Redesigning a Minibinder Against Mediator Subunit 11

The target, Mediator of RNA polymerase II transcription subunit 11 from Cnidaria, has the sequence: MSQSRDRLKRLEEIEHEIMKVLQTAGQTLLELSKDSPSDEVVNTKATQFVKSLEGVEKGLSEQISYLTQVATGQPHEGSTYGVEKDFQLSCVRTAVVQERLKELRSIIQNHEASNSG

The starting binder is a 75-residue minibinder: MESIVEIFIEAIERSGSSERTRRIILIIIFALAELGIMSSDVVKELLRIFREENPGEEDEEEEEIIEEIEEEVEE

Co-folded model of the target and the binder:
């Protein structure tokens, strides 16, 4: 009973964080679409996007890693195979995404410094 | 999901010659594609629009990000 409630709560938290990623991405893009975008708003929303995305990546990586450990290195055809393949791809993609997120943080910080007037 | 696509398109159209804006847009596209939040068909369409709106203004760094996105969606 508590396990079922705990799993549902984690799913809701993951869904909430994904919605936050979408919301902050949209808010960043909406500001960029304005005639006179505010650099402070762009920086704030993009920072929130990065933080939310890092939270989603971390949560997904922990869940995938847990499922891999539960599988105990005994490959099963079907869903276990798919989970292990997704985990390996996710690890590579996470590293690349982290590098691009560092670039995004740098872009935000450089422009803020340039336009603080 | 569909409303974010319209927002992407508008931001791309408004990016003009702003290298900063273009790189922010590309990184957001990449991250959403990487997590599977945005479908391959949507990502390909956004990249098509991106290239059409700024055909002569991509630099080497933007092209690297675009190639990473294209690799992500080629399955």
């Amino acid at each position: 009973m508590s396990q079922s409630r705990d799993r549902l709560k984690r799913l809701e938290e993951i869904e909430h964080e994904i919605m936050k990623v979408l919301q902050t991405a949209g808010q960043t893009l909406l500001e960029l679409s304005k005639d006179s975008p505010s650099d402070e708003v762009v920086n704030t929303k993009a920072t929130q996007f990065v933080k939310s995305l890092e939270g989603v990546e971390k949560g997904l990586s922990e869940q995938i890693s847990y499922l891999t450990q539960v599988a105990t290195g005994q490959p099963h055809e079907g869903s276990t195979y798919g989970v292990e393949k997704d985990f390996q791809l996710s690890c590579v993609r996470t590293a690349v995404v982290q590098e691009r997120l560092k670039e995004l943080r740098s872009i935000i910080q450089n422009h803020e410094a340039s336009n603080s007037g | 999901m569909e409303s974010i696509v319209e927002i992407f398109i508008e931001a791309i159209e408004r990016s003009g010659s702003s290298e900063r804006t273009r790189r922010i847009i590309l990184i957001i596209i990449f991250a959403l594609a990487e997590l599977g939040i945005m479908s391959s068909d949507v990502v390909k369409e956004l990249l098509r629009i991106f290239r059409e709106e700024n055909p002569g203004e991509e630099d080497e760094e933007e092209e690297e990000i675009i190639e990473e996105i294209e690799e992500e969606v080629e399955e």

The site is largely helical. The binder's second helix lies against hydrophobic target residues, including L29, L32, F49, L53 and L104. Its first helix reaches target S33 and D35, and its fourth faces target R93, R100 and E103. All structures and effects described here come from computational prediction, not measurement. Each step makes replacements in the baseline, the best design so far, and replacements always refer to the binder.

Step 1 makes F30Y+E68M. Binder F30 rests against target V96, V97 and R100, and E68 forms a salt bridge with that arginine. Versus the baseline, the variant is predicted to be the weaker binder. Y30 keeps only the valines, and M68 meets target V96. Losing both interactions with the arginine is the likely cost.

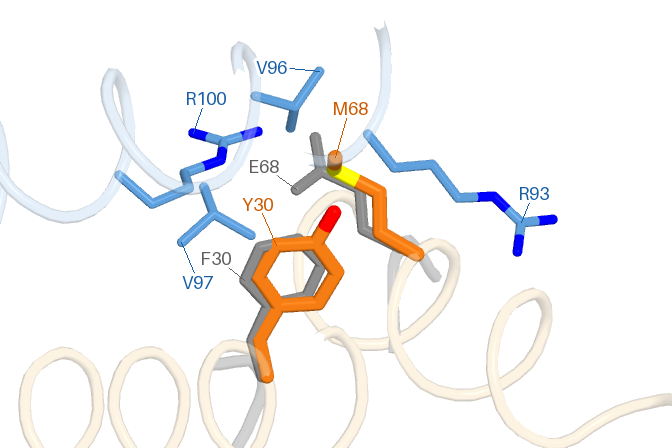
F30Y+E68M near target V96, V97 and R100, with old side chains gray, new ones orange and target residues blue. The close-ups each come from a single predicted structure, whose polar contacts are dashed; the text goes by what most predictions agree on, which may be fewer bonds.

Step 2 makes I7Y+F8H+E10S in the first helix, where the old residues cover target L29, L30 and S33. In the prediction, these replacements hurt binding. H8 meets target G26 and L29, but Y7 and S10 find no lasting partner, and binder R14 loses target S33 and D35. The helix appears to be less well seated.

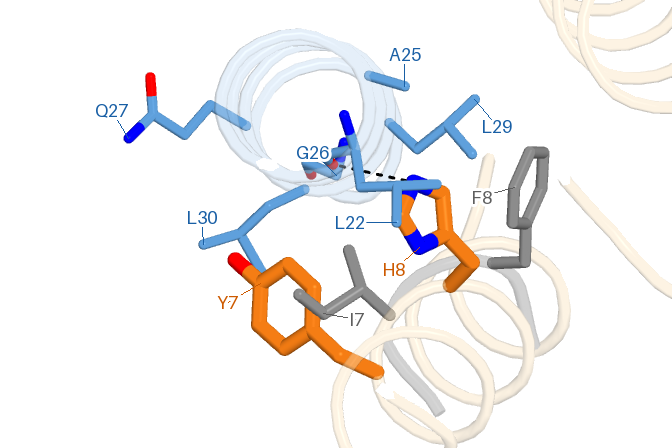
F8H and I7Y near target G26, L29 and L30, with the old binder laid onto the new pose.

Step 3 makes A11I+E34Q+E68R. Binder A11 touches target L29, E34 touches target R93 and V97, and E68 pairs with target R100. Predicted binding is severely impaired. No reliable binding arrangement emerges, so the new contacts are unknown. Crowding at position 11 and charge repulsion at 68 are both plausible.

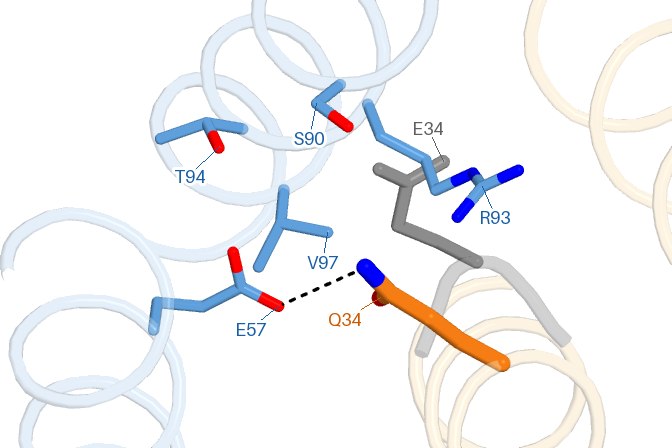
E34Q near target E57, R93 and V97.

Step 4 makes A11L+R20N+I65K. Binder A11 and I65 touch target L29 and R100, respectively, while R20 hydrogen bonds to target N43 and lies against I107 and H111. The computed call is that binding is sharply down. The complex is too uncertain to assign the loss to any one replacement.

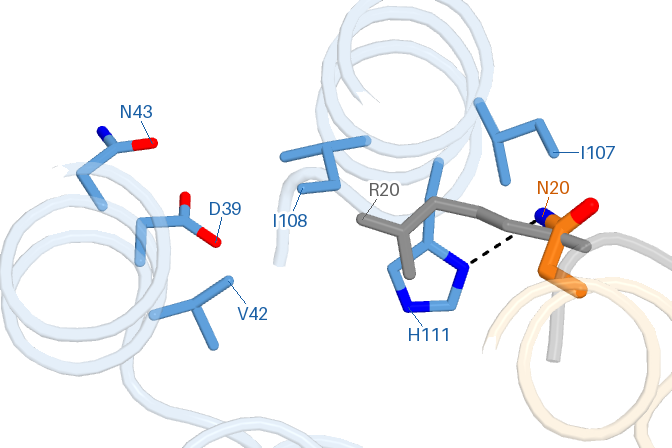
R20N near target N43, I107 and H111.

Step 5 makes E10D+R14L+I27H. Binder E10 and R14 touch target S33, R14 also pairs with target D35, and I27 lies against target R100, E103 and L104. The predicted outcome is a loss of affinity. Leucine at 14 can make neither the salt bridge nor arginine's hydrogen bond to the target S33 backbone. A new hydrogen bond from H27 to target E103 apparently does not compensate.

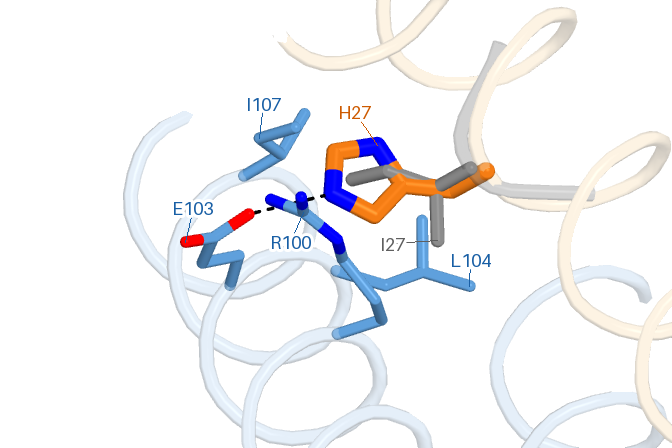
I27H near target E103, L104 and I107.

Step 6 makes A11L+I24V+E72W. Binder A11 touches target L29, I24 sits among target L32, L104 and I107, and E72 pairs with target R93. The variant is expected to bind far more weakly than the baseline and cannot be placed reliably. Enlarging A11 is again a suspect, though a shortened hydrophobic side chain and a lost charge may contribute.

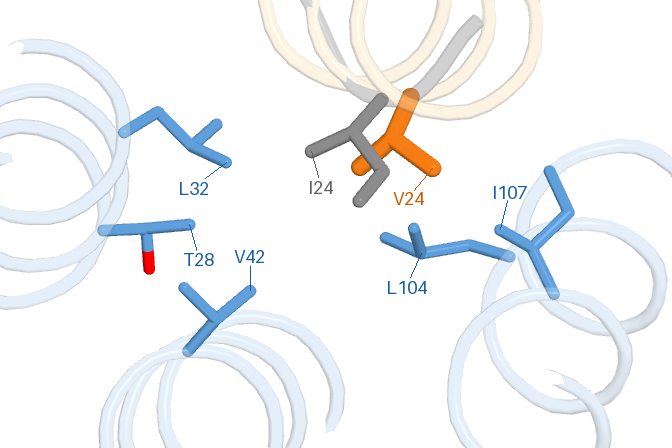
I24V near target L32, L104 and I107, with the variant laid onto the earlier design's pose.

Step 7 makes R20H+E64R. Binder R20 contacts target N43, I107 and H111, while E64 only grazes target R100. In the prediction, the pair hurts binding greatly. H20 keeps target I107 and H111 but lacks the hydrogen bond to N43, and binder R64 has no stable partner. The missing bond may explain part of the loss.

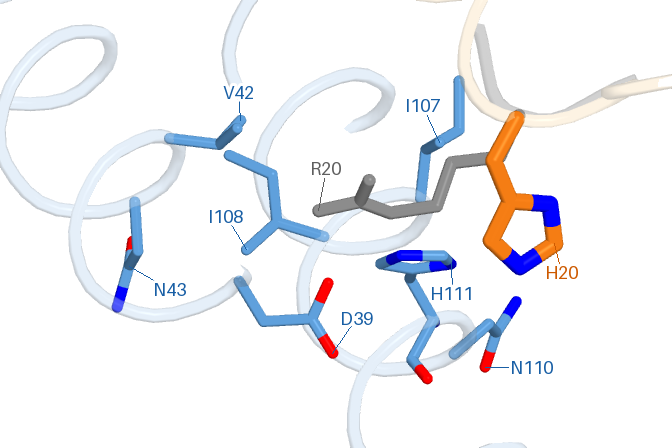
R20H near target N43, I107 and H111.

Step 8 makes F8T+S15A in the first helix. Binder F8 lies against target L29, and S15 has no lasting target contact. Predicted binding is improved, and this variant becomes the baseline. T8 only brushes target L29, which binder I4 now contacts, while binder A11 shifts to target L32 and S33. Removing the ring may let the helix resettle, and alanine may stabilize it, but the two effects cannot be separated.

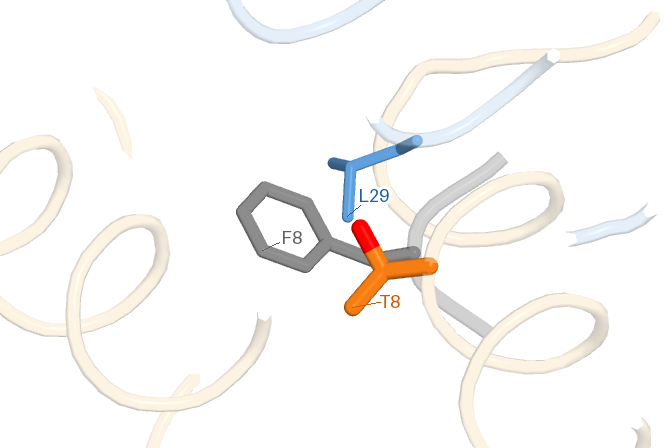
F8T beside target L29.

Step 9 makes A11L+L35A. Binder A11 now rests against target L32 and S33, and L35 against target V21 and L53. The computed call is that binding is far down, with no dependable pose. Adding bulk at a close approach and removing it from a hydrophobic patch could each spoil the fit.

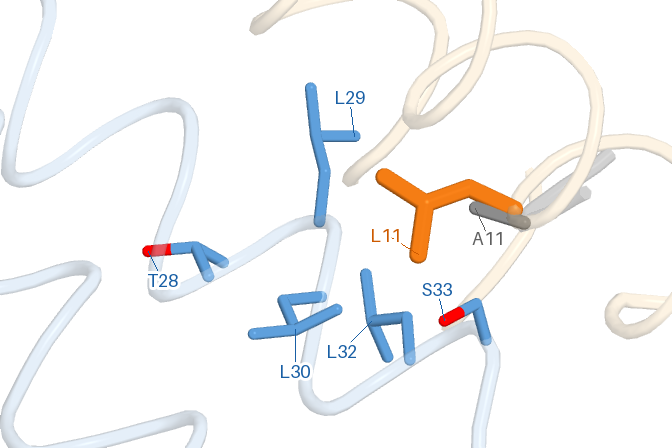
A11L near target L29, L32 and S33, with the variant laid onto the earlier design's pose.

Step 10 makes R14H+I25D+E34L. Binder R14 pairs with target D35, I25 touches target L29, and E34 hydrogen bonds to target T94. The predicted outcome is a large loss of affinity. The new contacts are unresolved, but placing aspartate against a leucine is probably costly, since a charged group resists being taken out of water.

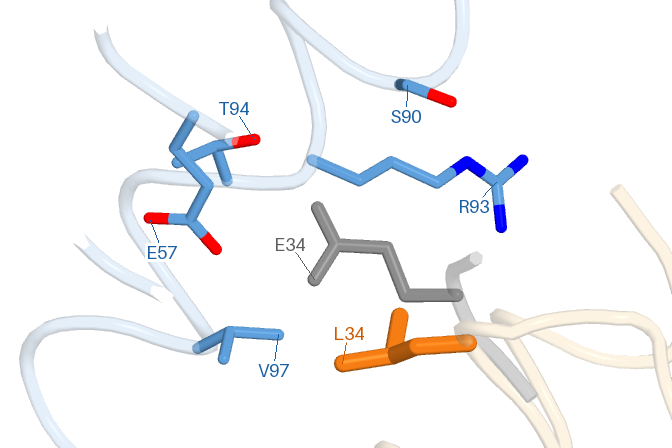
E34L near target T94 and V97, with the variant laid onto the earlier design's pose.

Step 11 makes I7M+T21G+E75N. Binder I7 touches target L29 and L30, T21 touches target L32, and the terminal E75 grazes target R93. The variant is predicted to bind about as well as the baseline, which is retained. M7 adds target G26, and binder A15 meets target L32 as G21 nearly releases it. Small gains and losses seem to cancel.

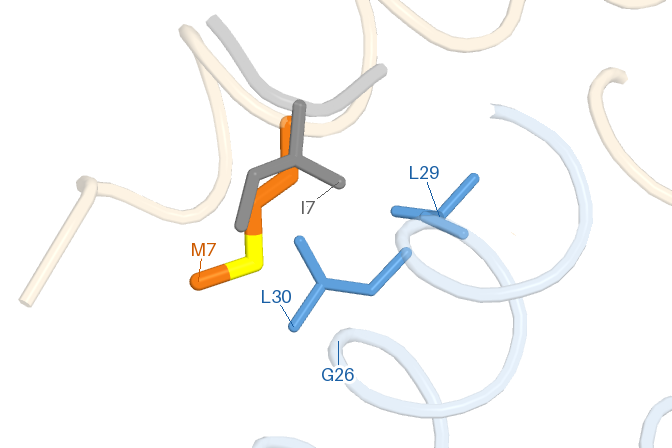
I7M near target G26, L29 and L30.

Step 12 makes I4L+R20H+A31G. Binder I4 touches target G26 and L29, R20 engages target D39, N43, I107 and H111, and A31 faces target F49. In the prediction, the combination helps binding, and it becomes the baseline. L4 keeps target L29, and G31 makes only light contact. Unlike in step 7, H20 hydrogen bonds to target N43, as well as to the backbone of target I108. Its value may depend on how the other replacements seat the helix.

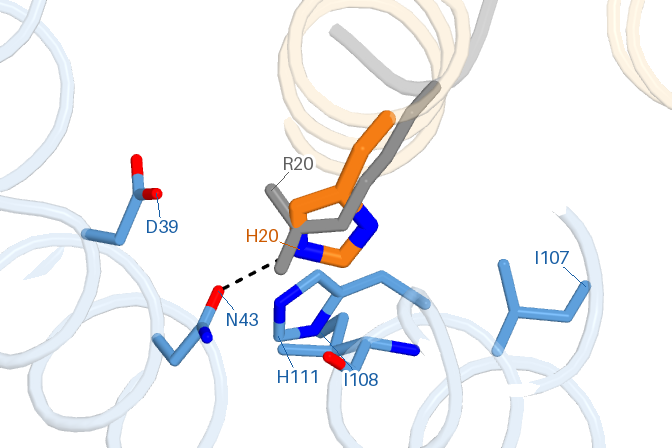
R20H near target N43, I108 and H111.

Step 13 makes R14K+E34Y+E64R. Binder R14 holds target S33 and D35, E34 lies near the like charge of target E57, and E64 grazes target R100. Predicted binding is improved, and all three replacements enter the baseline. K14 preserves the arginine's contacts, Y34 lies against target E57 and V97, and R64 pairs with target E103, though close to R100. Relieving repulsion at 34 and adding a salt bridge are plausible reasons. Both replacements from step 7 are now present, which shows how much context matters.

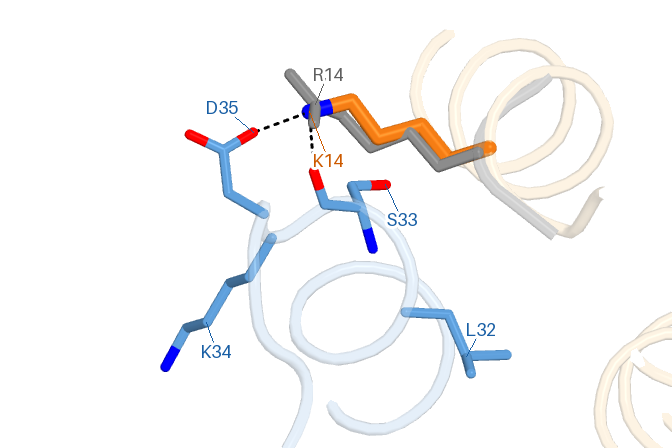
R14K near target S33 and D35.

Step 14 makes G31S+E68R. Binder G31 lightly touches target F49 and L53, and E68 pairs with target R100. The computed call is that binding is sharply down. S31 meets target F49, R68 puts a positive charge beside target R100, and the first helix loses its hydrogen bonds to target S33. Charge reversal is a likely cause, although added bulk at 31 may also shift the binder.

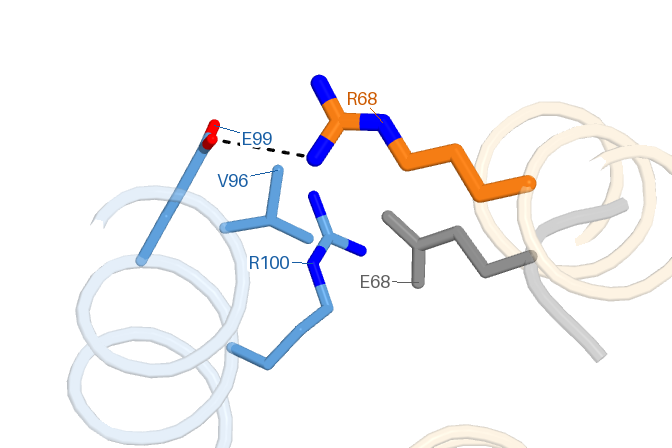
E68R near target V96, E99 and R100.

Step 15 makes I7M+K44R. Binder I7 touches target G26, L29 and L30 and makes a backbone hydrogen bond to S33. Binder K44, in the third helix, has no lasting target contact. The predicted outcome is essentially no change in affinity, so the baseline stays. M7 keeps target G26 and L29, and R44 remains unengaged. As in step 11, methionine seems an adequate hydrophobic substitute.

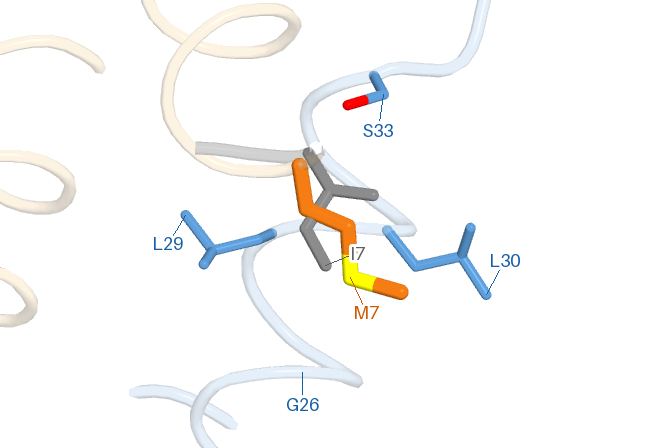
I7M near target G26, L29, L30 and S33.

Step 16 makes A11I+L35W. Binder A11 skims target L29, L32 and S33, and L35 fits against target V21, L53 and V56. Versus the baseline, the variant is predicted to be a much weaker binder. No trustworthy pose results, perhaps because one or both larger side chains exceed the available space.

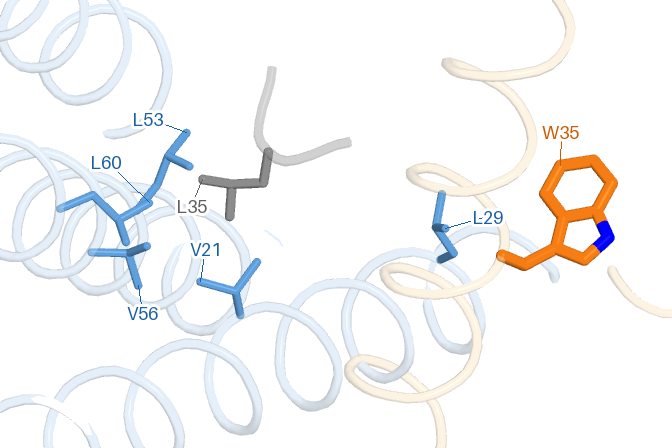
L35W near target V21, L53 and V56, with the variant laid onto the earlier design's pose.

Step 17 makes K14R+H20R+E75Q. Binder K14 holds target S33 and D35, H20 contacts target N43, I108 and H111, and E75 has no stable partner. In the prediction, the set neither helps nor hurts binding appreciably, and it is not carried forward. Both arginines retain the polar links of the residues they replace, which probably explains the tolerance. Q75 reaches target R93 without evident net benefit.

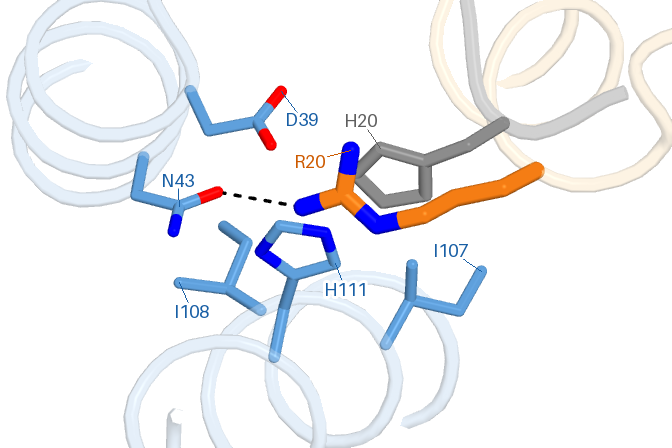
H20R near target N43, I107 and H111.

Step 18 makes H20L+Y34N+E61Y. Binder H20 hydrogen bonds to target N43, Y34 covers target E57 and V97, and E61 pairs with target R100. Predicted binding is greatly impaired. L20 cannot make the hydrogen bond, N34 offers a smaller surface, and Y61 trades the salt bridge for a hydrogen bond to target E103. Hydrogen bonds to target S33 also vanish, so several losses probably combine.

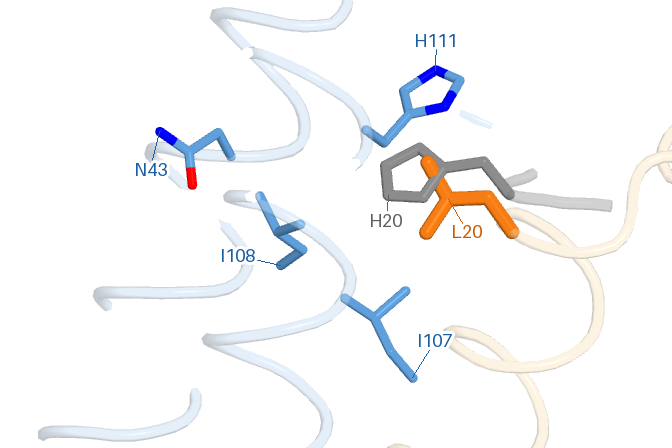
H20L near target N43, I107 and H111.

Step 19 makes E13K+H20R+E68L. Binder E13 has no lasting target contact, H20 bonds to target N43, and E68 pairs with target R100. The computed call is that binding is down. R20 engages target D39 in place of N43, and target R100 loses its salt bridges to both binder E68 and E61. Since H20R is tolerated in step 17, removing the acid at 68 is the stronger suspect.

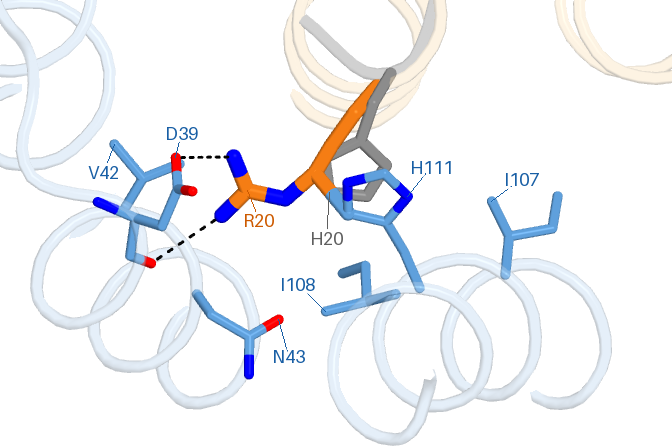
H20R near target D39, N43 and H111.

The best design is the baseline from step 13, which carries I4L+F8T+R14K+S15A+R20H+A31G+E34Y+E64R. It is predicted to bind far better than the starting design, and its interface is modelled with confidence.

Its sequence is: MESLVEITIEAIEKAGSSEHTRRIILIIIFGLAYLGIMSSDVVKELLRIFREENPGEEDEEEERIIEEIEEEVEE

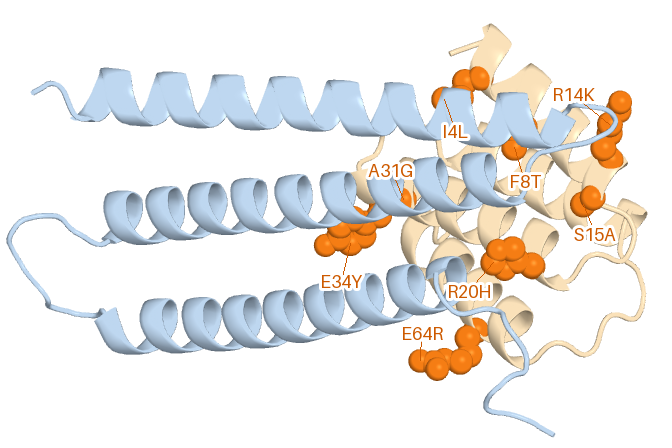
The final complex, with the target pale blue, the binder pale orange and side chains that differ from the start as orange spheres.

Against this target, the predictions favor a hydrophobic second helix with polar anchors around it. Binder I24, I27, F30 and I65 cover the patch formed by target V42, L104 and I108, binder I28 meets target L29 and F49, and binder L35 meets target V21, L53 and V56. Isoleucine or methionine suits binder position 7. The favored combinations have small residues at 8 and 31, and tyrosine in place of an acid at 34, beside target E57.

Among the anchors, the predictions favor lysine or arginine at binder position 14 for target S33 and D35, and histidine or arginine at 20, provided it reaches target N43. They also favor glutamates at 61 and 68 for target R100, with arginine at 64 able to pair with target E103. They disfavor a bulky residue at 11, loss of the acid at 68, a charge at 25, and a much smaller or larger residue at 35. Because every replacement comes with others, these preferences are inferences, best supported where the pattern repeats: keep 11 small, keep 68 acidic, and keep the hydrogen bond from 20 to target N43.